# Fitting a minibinder to a methyltransferase domain

A tyrosine sits on one of the target's helices, offering a binder both a ring to lean against and a partner for hydrogen bonds. The target is a methyltransferase small domain-containing protein from Heterotrichida, possibly a single domain of it, and the binder is a 63-residue miniprotein.

Target sequence: MVWDASLILAKFLYCNKDLVFSKATTVLEVGSGTGICGLACALMEPKLRVYLSDLRSHLPLIQTNIDINATSNVSCGEIDWFNPGNPGTFDLIIGSDVVYEPDLFEPLLDTLDVLSTKNTVILLCNELRMTRDLGFYKLAEKKGWTLTILPEHLQDKEYFSHECPIMRFTKNR

Starting binder: MSPDDEVTVRVLSRFRDDDGRDRVRLITLGFFRDDDGPHILSVDIEDFDADDLDDILERLFNN

Modelled complex:
């Protein structure tokens, strides 16, 4: 189920908010969908400034969900992975179920690079549906990202799946 | 329990059901923390006809 990765990530963020948010001020969610993970961050930690991104066609729904939760520290906008522009850089970048289409692998990684500094932490939670999905992680390493699967003890026993790992990405440079 | 110990997130999504009808899904996540640590209290999912979207929004904004 597509939203299962979102629940896994949201629970991880809640259980580890002091570790994850201690040095973060700005948060980006890529491929936000409903925005549930980014909205959870904003509600968990009011000091954060959270930006929910997706394609333009998804923004009306995302804005509705921002309004439903009455969050003042959240905004949304378009980030097209084929043409991300220059929306700035972020301290923390999150995403769930954003790895499913091979044609999008390189655009996503290039987008993440433009949006990151050497201090940025990226947390992606993706369901491993097919062997080709592992090709995303291999491409990321080839492009200079350092990847770490988060340890099992930092994740909730009820909301953890070996088929939906949380991967941390950091820049080598 | 303080308000900072409880977080509720509500989101709408759209999907098409097995019969091809347009649907709206309301997902509610409840998180809380007690003496034993953080928990997820609930994951509630409600599915509606897309035609009911205005009524759903009125309910959410008036509560």
């Amino acid at each position: 189920m597509v939203w299962d990765a979102s629940l896994i990530l949201a629970k991880f963020l809640y259980c580890n908010k002091d570790l994850v948010f201690s040095k973060a001020t700005t948060v980006l969610e890529v491929g936000s969908g409903t925005g549930i993970c980014g909205l959870a961050c904003a509600l968990m930690e009011p000091k954060l400034r959270v930006y929910l991104s997706d394609l333009r066609s998804h923004l009306p729904l995302i804005q509705t969900n921002i309004d439903i939760n009455a969050t003042s520290n959240v905004s949304c906008g378009e980030i097209d992975w084929f043409n991300p522009g220059n929306p700035g850089t972020f301290d923390l970048i999150i995403g769930s179920d954003v790895v499913y289409e091979p044609d999008l692998f390189e655009p996503l990684l290039d987008t993440l690079d433009v949006l990151s500094t050497k201090n940025t932490v990226i947390l992606l939670c993706n369901e491993l549906r097919m062997t080709r999905d592992l090709g995303f992680y291999k491409l990321a390493e080839k492009k200079g990202w350092t990847l770490t699967i988060l340890p099992e003890h930092l994740q909730d026993k009820e909301y953890f799946s070996h088929e939906c790992p949380i991967m941390r990405f950091t820049k080598n440079r | 329990m303080s308000p900072d110990d409880e977080v509720t997130v509500r989101v709408l999504s759209r999907f098409r059901d097995d019969d091809g009808r347009d649907r709206v899904r309301l997902i509610t996540l409840g998180f809380f923390r007690d003496d034993d640590g953080p928990h997820i209290l609930s994951v509630d999912i409600e599915d509606f006809d897309a035609d009911d979207l205005d009524d759903i929004l009125e309910r959410l904004f008036n509560n």

That tyrosine is the target's Y14. At the start, the binder's F31 and P38 rest against it. The binder's first strand runs past the target's L43, M44, A40 and I36 and makes backbone hydrogen bonds to N65 and N69, while the binder's helix covers the target's I68.

All structures here are computed, and every effect comes from comparing modelled interfaces, with nothing measured. A script picks the mutations, always in the binder, and each variant is compared with the parent sequence, the best design up to that point.

## H39R

The binder's H39, in a loop, only grazes the target's K11 and Y14. With arginine there, predicted binding is stronger, and this becomes the parent sequence.

R39 lies against the target's Y14 and C15, hydrogen-bonds to the C15 backbone, and uses its own backbone to bond to K11. Its longer reach probably explains the gain, although the binder also shifts, bringing F31 onto the target's A40 and M44.

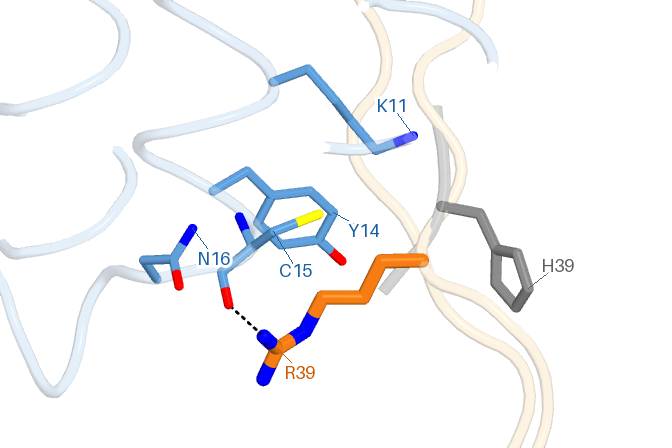
H39R near the target's K11, Y14 and C15, with the old side chain gray, the new one orange and target residues blue. The close-ups each come from a single predicted structure, whose polar contacts are dashed; some don't hold up in repeat predictions, and the text doesn't count them.

## V11Q/L29V

The binder's V11 sits against the target's T34, I36 and N65, and its L29 against L7 and I36. Predicted binding weakens, and the parent stays.

Q11 gains a hydrogen bond to the target's T34, but V29 hardly reaches either old partner. A polar group and a shorter side chain may both cover the greasy I36 less well.

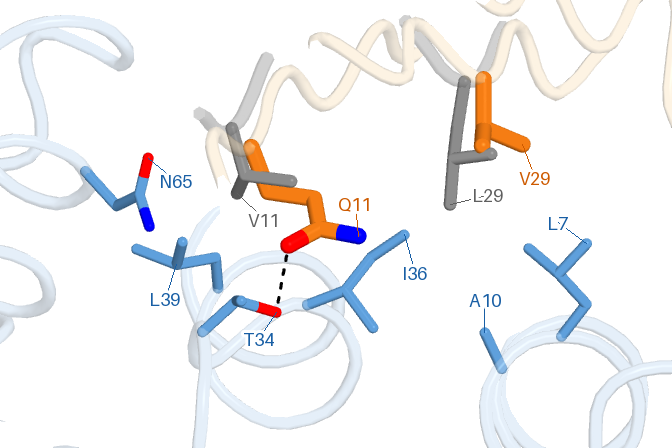
V11Q/L29V with the target's L7, T34, I36 and N65.

## S13K

The binder's S13, on the first strand, brushes the target's T34 and L61. Lysine leaves predicted binding about the same and is not kept. It settles against T34, apparently to little effect.

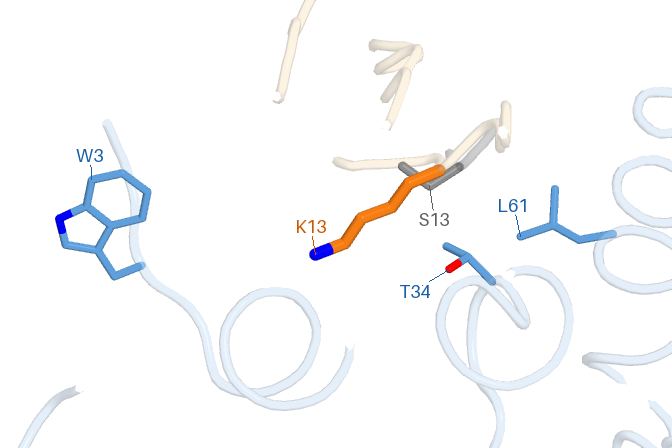
S13K with the target's W3, T34 and L61.

## R10M/V11I/V43A

In the binder, R10 makes a backbone hydrogen bond to the target's N69, V11 meets T34, I36 and N65, and V43 skims L7 and Y159. The variant is predicted to bind more weakly and is dropped.

M10 and I11 keep the same partners, while A43 falls out of contact. The binder's V9 also leaves the target's L39, and F31 leaves A40, but no single mutation can be blamed.

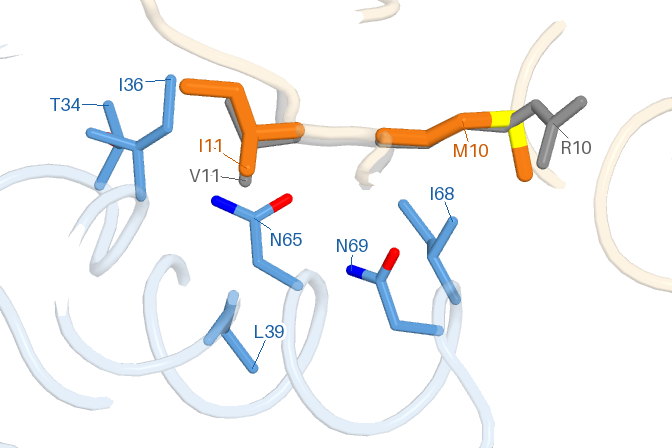
R10M and V11I with the target's T34, I36, N65 and N69.

## R10Q/F32E/L57G

The binder's R10 and F32 make backbone hydrogen bonds to the target's N69 and Y14, respectively, and its L57 lightly touches T64 and I68. Weaker predicted binding rules this variant out.

Q10 keeps its bond, E32 loses the one to the target's Y14, and G57 makes no lasting contact. The binder's R39 also slips off Y14. A disturbed loop may be responsible, or glycine may loosen the binder's helix.

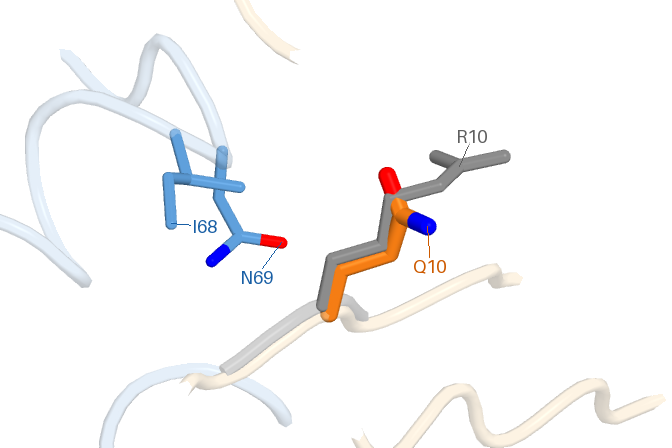
R10Q with the target's I68 and N69.

## L53F/F61V

Both positions are in the binder's helix, where L53 has no consistent target partner and F61 rests on the target's D67 and I68. Predicted binding is stronger, and both mutations join the parent sequence.

F53 makes no consistent contact either, and V61 keeps only I68. However, the binder's L57 now sits firmly against the target's T64 and I68. The pair may let the helix seat better, though their contributions cannot be separated.

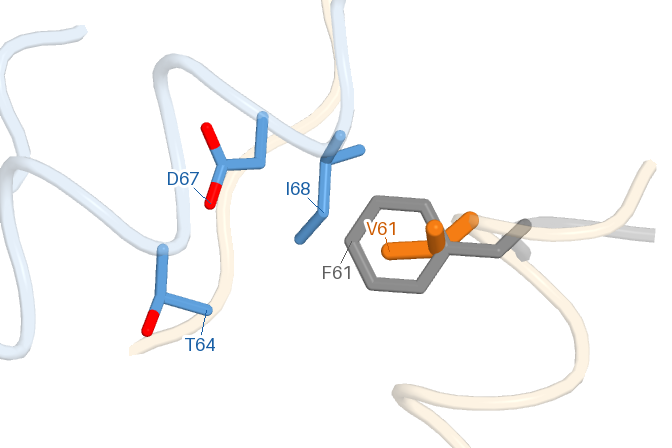
F61V with the target's T64, D67 and I68.

## F31Y

The binder's F31, on the second strand, nestles among the target's Y14, A40 and M44. Adding a hydroxyl weakens predicted binding, so phenylalanine stays.

Y31 hydrogen-bonds to the backbone of the target's A10 but loses A40 and M44, and the binder's R39 lets go of C15. The new bond seems not to repay the cost of putting a polar group in a largely nonpolar pocket.

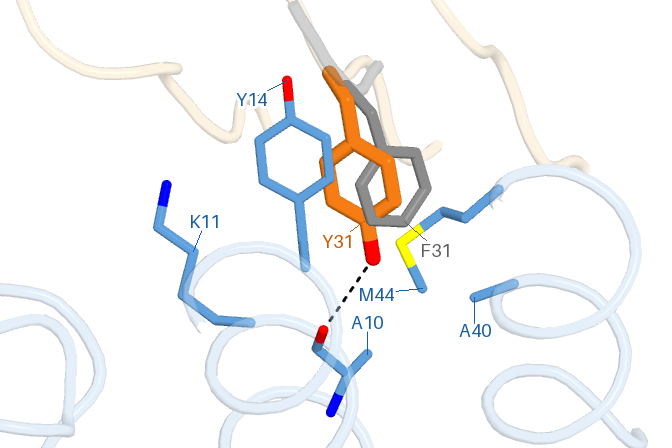
F31Y with the target's A10, Y14, A40 and M44.

## V7I/L57K

The binder's V7 touches the target's L43, and its L57 touches T64 and I68. Predicted binding is far weaker, and the variant is discarded. The model cannot place this binder with confidence, so there are no reliable contacts to explain the drop.

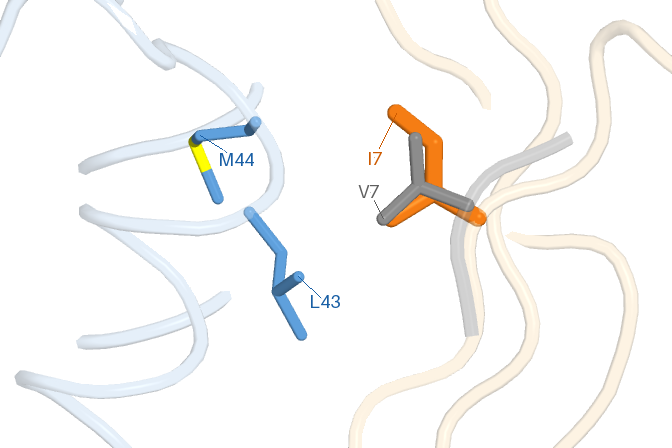
V7I, laid onto the parent's pose, with the target's L43 and M44.

## L57K

Here the binder's L57, which lies against the target's T64 and I68, changes alone. Predicted binding is essentially unchanged, and the parent stays.

K57 keeps T64 and gives up I68, while the binder's L41 picks up the target's Y159. Lysine alone therefore does not account for the previous drop.

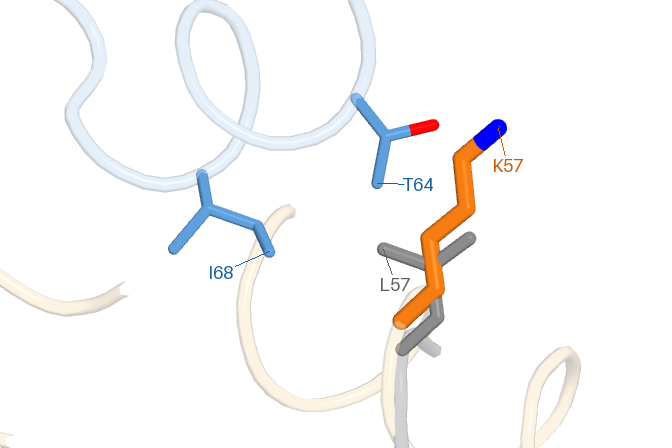
L57K with the target's T64 and I68.

## L12Y/V43L

The binder's L12 covers the target's I68 and makes a backbone hydrogen bond to N65, while its V43 meets W3 and L7. This pair is rejected, with far weaker predicted binding.

Y12 keeps the bond but trades the target's I68 for L61 and T64, and the binder's V61 loses I68 too. The binder's L43 holds only the target's L7. Uncovering the hydrophobic I68 is a plausible cost, though either mutation could contribute.

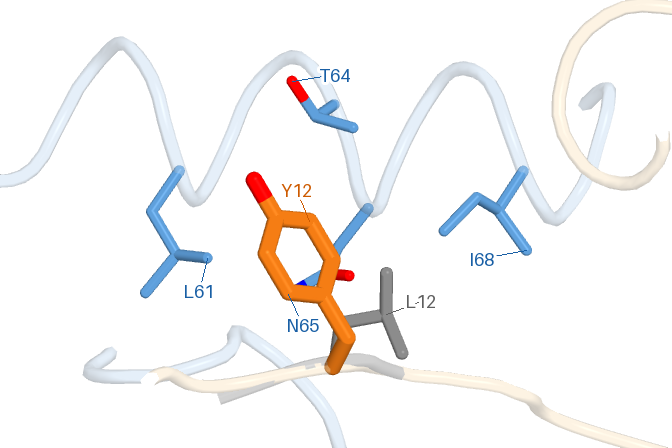
L12Y with the target's L61, T64, N65 and I68.

## V11L/I27A/L29F

The binder's V11, I27 and L29 all converge on the target's I36, with V11 also meeting T34 and N65. Predicted binding falls sharply, and nothing is carried forward.

L11 keeps its partners and F29 adds the target's L7, but A27 no longer reaches the surface. Farther away, the binder's R39 loses its bond to the target's C15 and a salt bridge it makes with D18 in the parent. Reshaping this cluster may tilt the whole sheet.

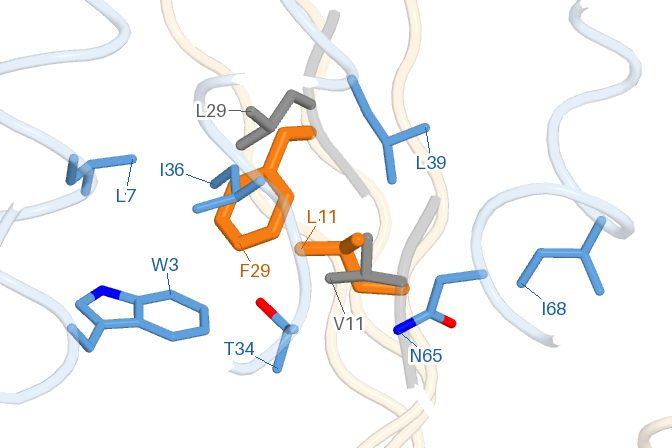
V11L and L29F with the target's L7, T34, I36 and N65.

## V7K/F31V

The binder's V7 rests on the target's L43, and F31 fills the space among Y14, A40 and M44. The variant has weaker predicted binding and is set aside.

K7 still touches L43, but V31 retains only Y14, and the binder's R39 loses the target's C15 and D18. Valine is probably too short for the pocket, although lysine may share the blame.

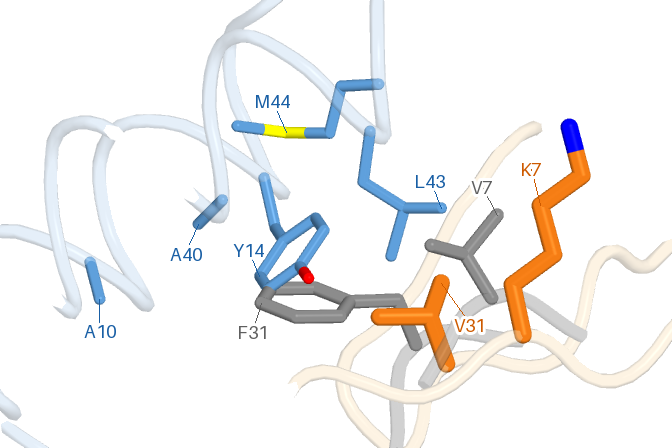
V7K/F31V with the target's Y14, A40, L43 and M44.

## F31Y/R39A/L60A

In the parent, F31 meets the target's Y14, A40 and M44, R39 spans Y14, C15, K17 and D18, and L60 touches I68. Predicted binding is weaker, so the parent stands.

Y31 again bonds to the target's A10 backbone and loses M44. A39 keeps Y14 and makes a backbone bond to K11, but cannot form the salt bridge, while A60 still reaches I68. Since F31Y alone already weakens predicted binding, the cost of the alanines is unclear.

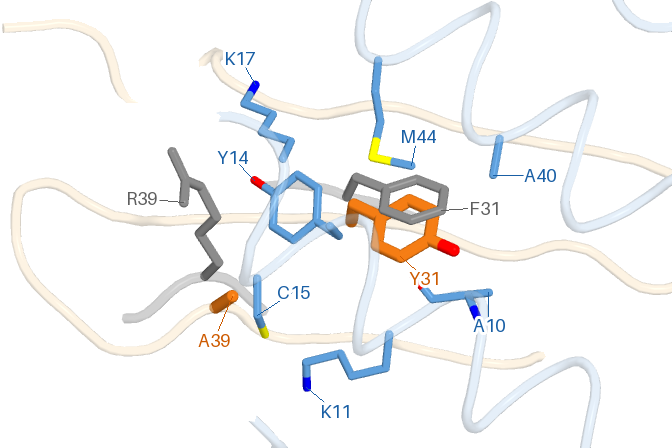
F31Y and R39A with the target's A10, Y14, C15, K17 and M44.

## I40L/V43I

On the binder's third strand, I40 grazes the target's Y14 and V43 lies against W3 and L7. These conservative swaps give weaker predicted binding and are not kept.

L40 only brushes the target's K11, and the binder's I43 moves over to Y159. The binder also loses F31's contact with A40 and R39's salt bridge, suggesting that small changes of shape here shift the wider fit.

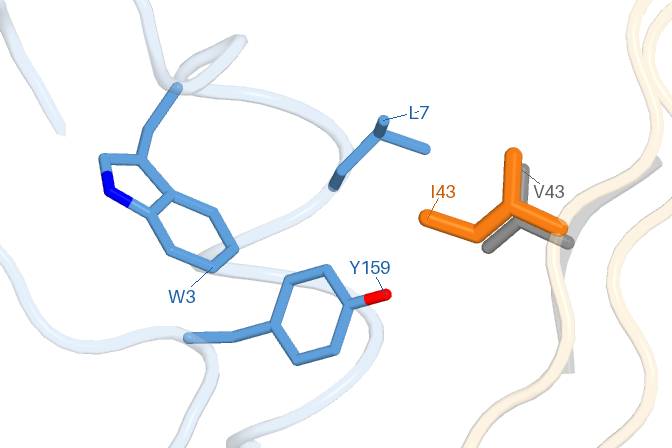
V43I with the target's W3, L7 and Y159.

## V7I/F32Y/L57K

The binder's V7 touches the target's L43, F32 bonds through its backbone to Y14, and L57 meets T64 and I68. Predicted binding is stronger, and all three mutations enter the parent sequence.

I7 reaches both L43 and M44 of the target, Y32 keeps its backbone bond, and K57 holds T64. The binder's R39 gains a hydrogen bond to the Y14 backbone, though it also nears the like-charged K17. Only F32Y separates this variant from the poorly placed V7I/L57K, so it appears to matter in this combination, but its unchanged contact does not show why.

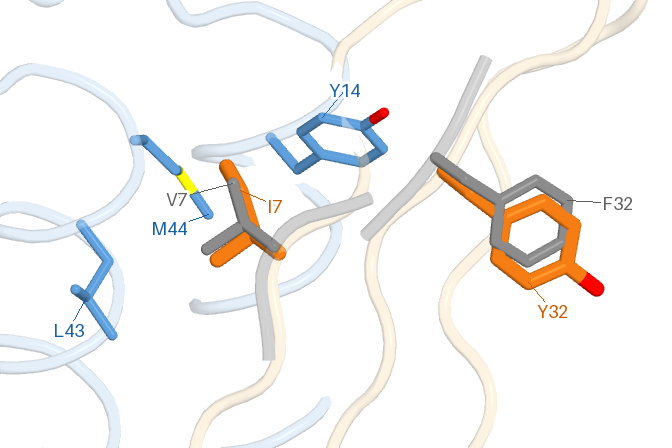
V7I and F32Y with the target's Y14, L43 and M44.

## Y32Q/F53N

The binder's Y32 makes the backbone bond to the target's Y14, and in this parent F53 rests against the target's L61. Predicted binding is far weaker, and both aromatics stay.

Q32 preserves the bond, but N53 loses contact. The binder's K57 and V61 also come away from the target's T64, D67 and I68. F53 may help seat the helix, though losing the ring at position 32 could matter too.

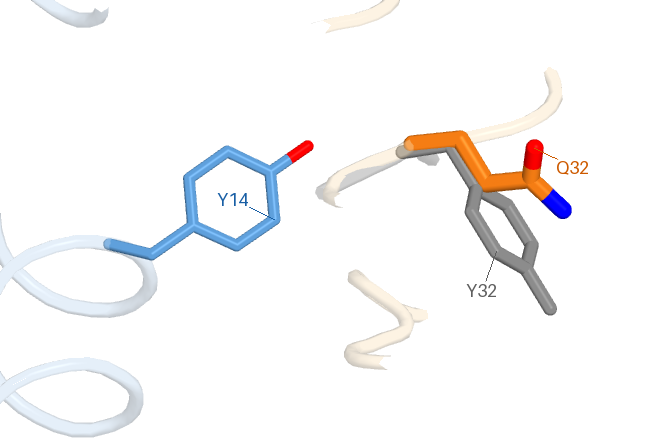
Y32Q with the target's Y14.

## R14P

The binder's R14, on the first strand, has no regular target contact. Proline makes no clear difference to predicted binding and is not adopted. It touches the target's L61, while the binder's R39 loses its bond to the target's Y14 backbone, changes that may offset each other.

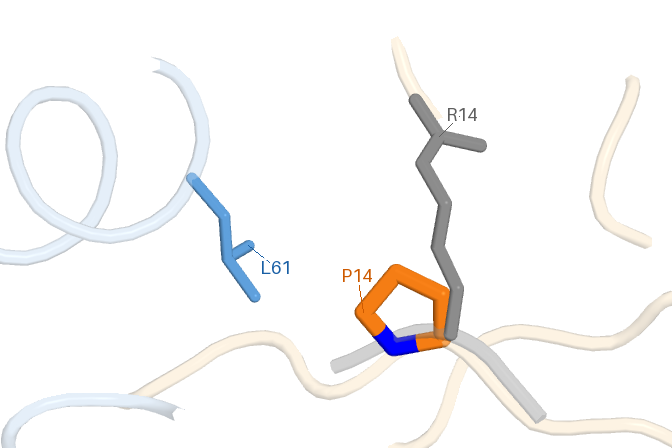
R14P with the target's L61.

## S2P/R14P

Neither S2, in the binder's opening loop, nor its R14 engages the target consistently. Predicted binding holds level, and the parent stays.

P2 remains out of contact. P14 again meets the target's L61, which the binder's F53 now leaves, and R39 again loses its bond to the Y14 backbone. The extra proline seems to add nothing.

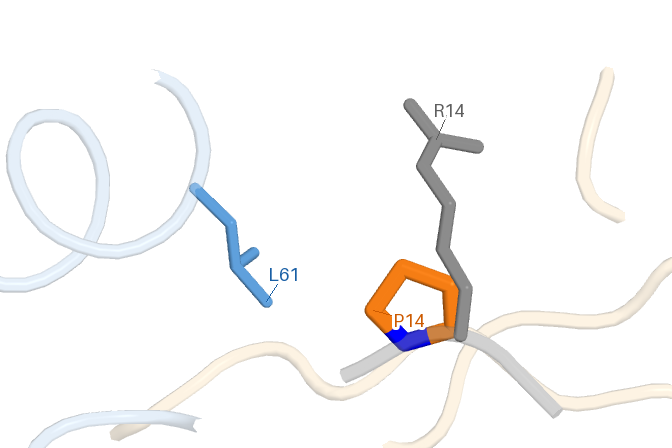
R14P with the target's L61.

## S13K, revisited

In the current parent, S13 still only skims the target's T34 and L61. Predicted binding is again about the same, and serine stays. K13 leans on T34 while the binder's R39 loses its bond to the target's Y14 backbone, with no apparent net benefit.

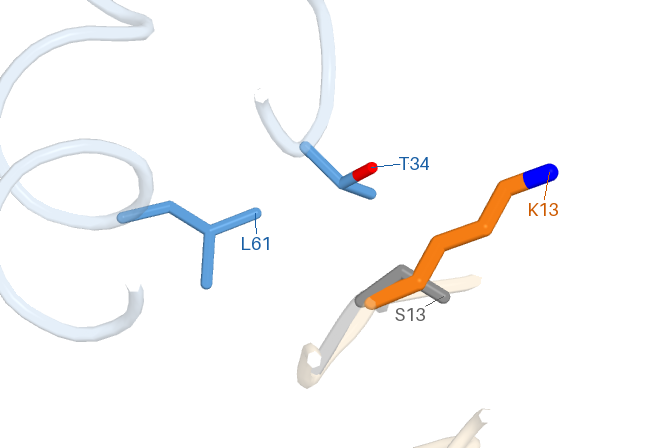
S13K with the target's T34 and L61.

## What this target wants

The best design carries V7I/F32Y/H39R/L53F/L57K/F61V. Its predicted binding is far stronger than that of the starting binder, and its interface is modelled with confidence.

Final binder: MSPDDEITVRVLSRFRDDDGRDRVRLITLGFYRDDDGPRILSVDIEDFDADDFDDIKERLVNN

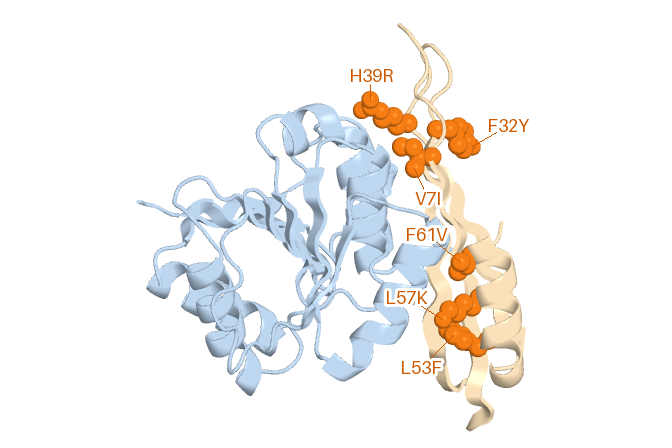
The final complex, with the target pale blue, the binder pale orange and side chains that differ from the start as orange spheres.

Around the target's Y14, the predictions favor phenylalanine at binder position 31, filling the pocket toward A40 and M44, and arginine at 39, long enough to reach the C15 backbone and D18. These have the clearest support from single mutations. Tyrosine at 32 is favored in combination, for reasons the contacts leave open.

Across the sheet, they favor closely fitted aliphatic side chains: the binder's I7 and V9 against the target's L43, its V11, I27 and L29 around I36, and its V43 against L7. The binder's backbone at positions 10 and 12 bonds to the target's N69 and N65. The target's I68 is covered by the binder's L12, L60 and V61, with F53 against the target's L61 nearby. Binder positions 2, 13, 14 and 57 tolerate proline or lysine as tried, with no predicted gain from those swaps by themselves.

The predictions argue against a hydroxyl or a short side chain at binder position 31, resizing the cluster around the target's I36, uncovering I68, and replacing the aromatics at 32 and 53 with polar residues. Much of this rests on combined mutations, so it is firmer for regions than for individual positions.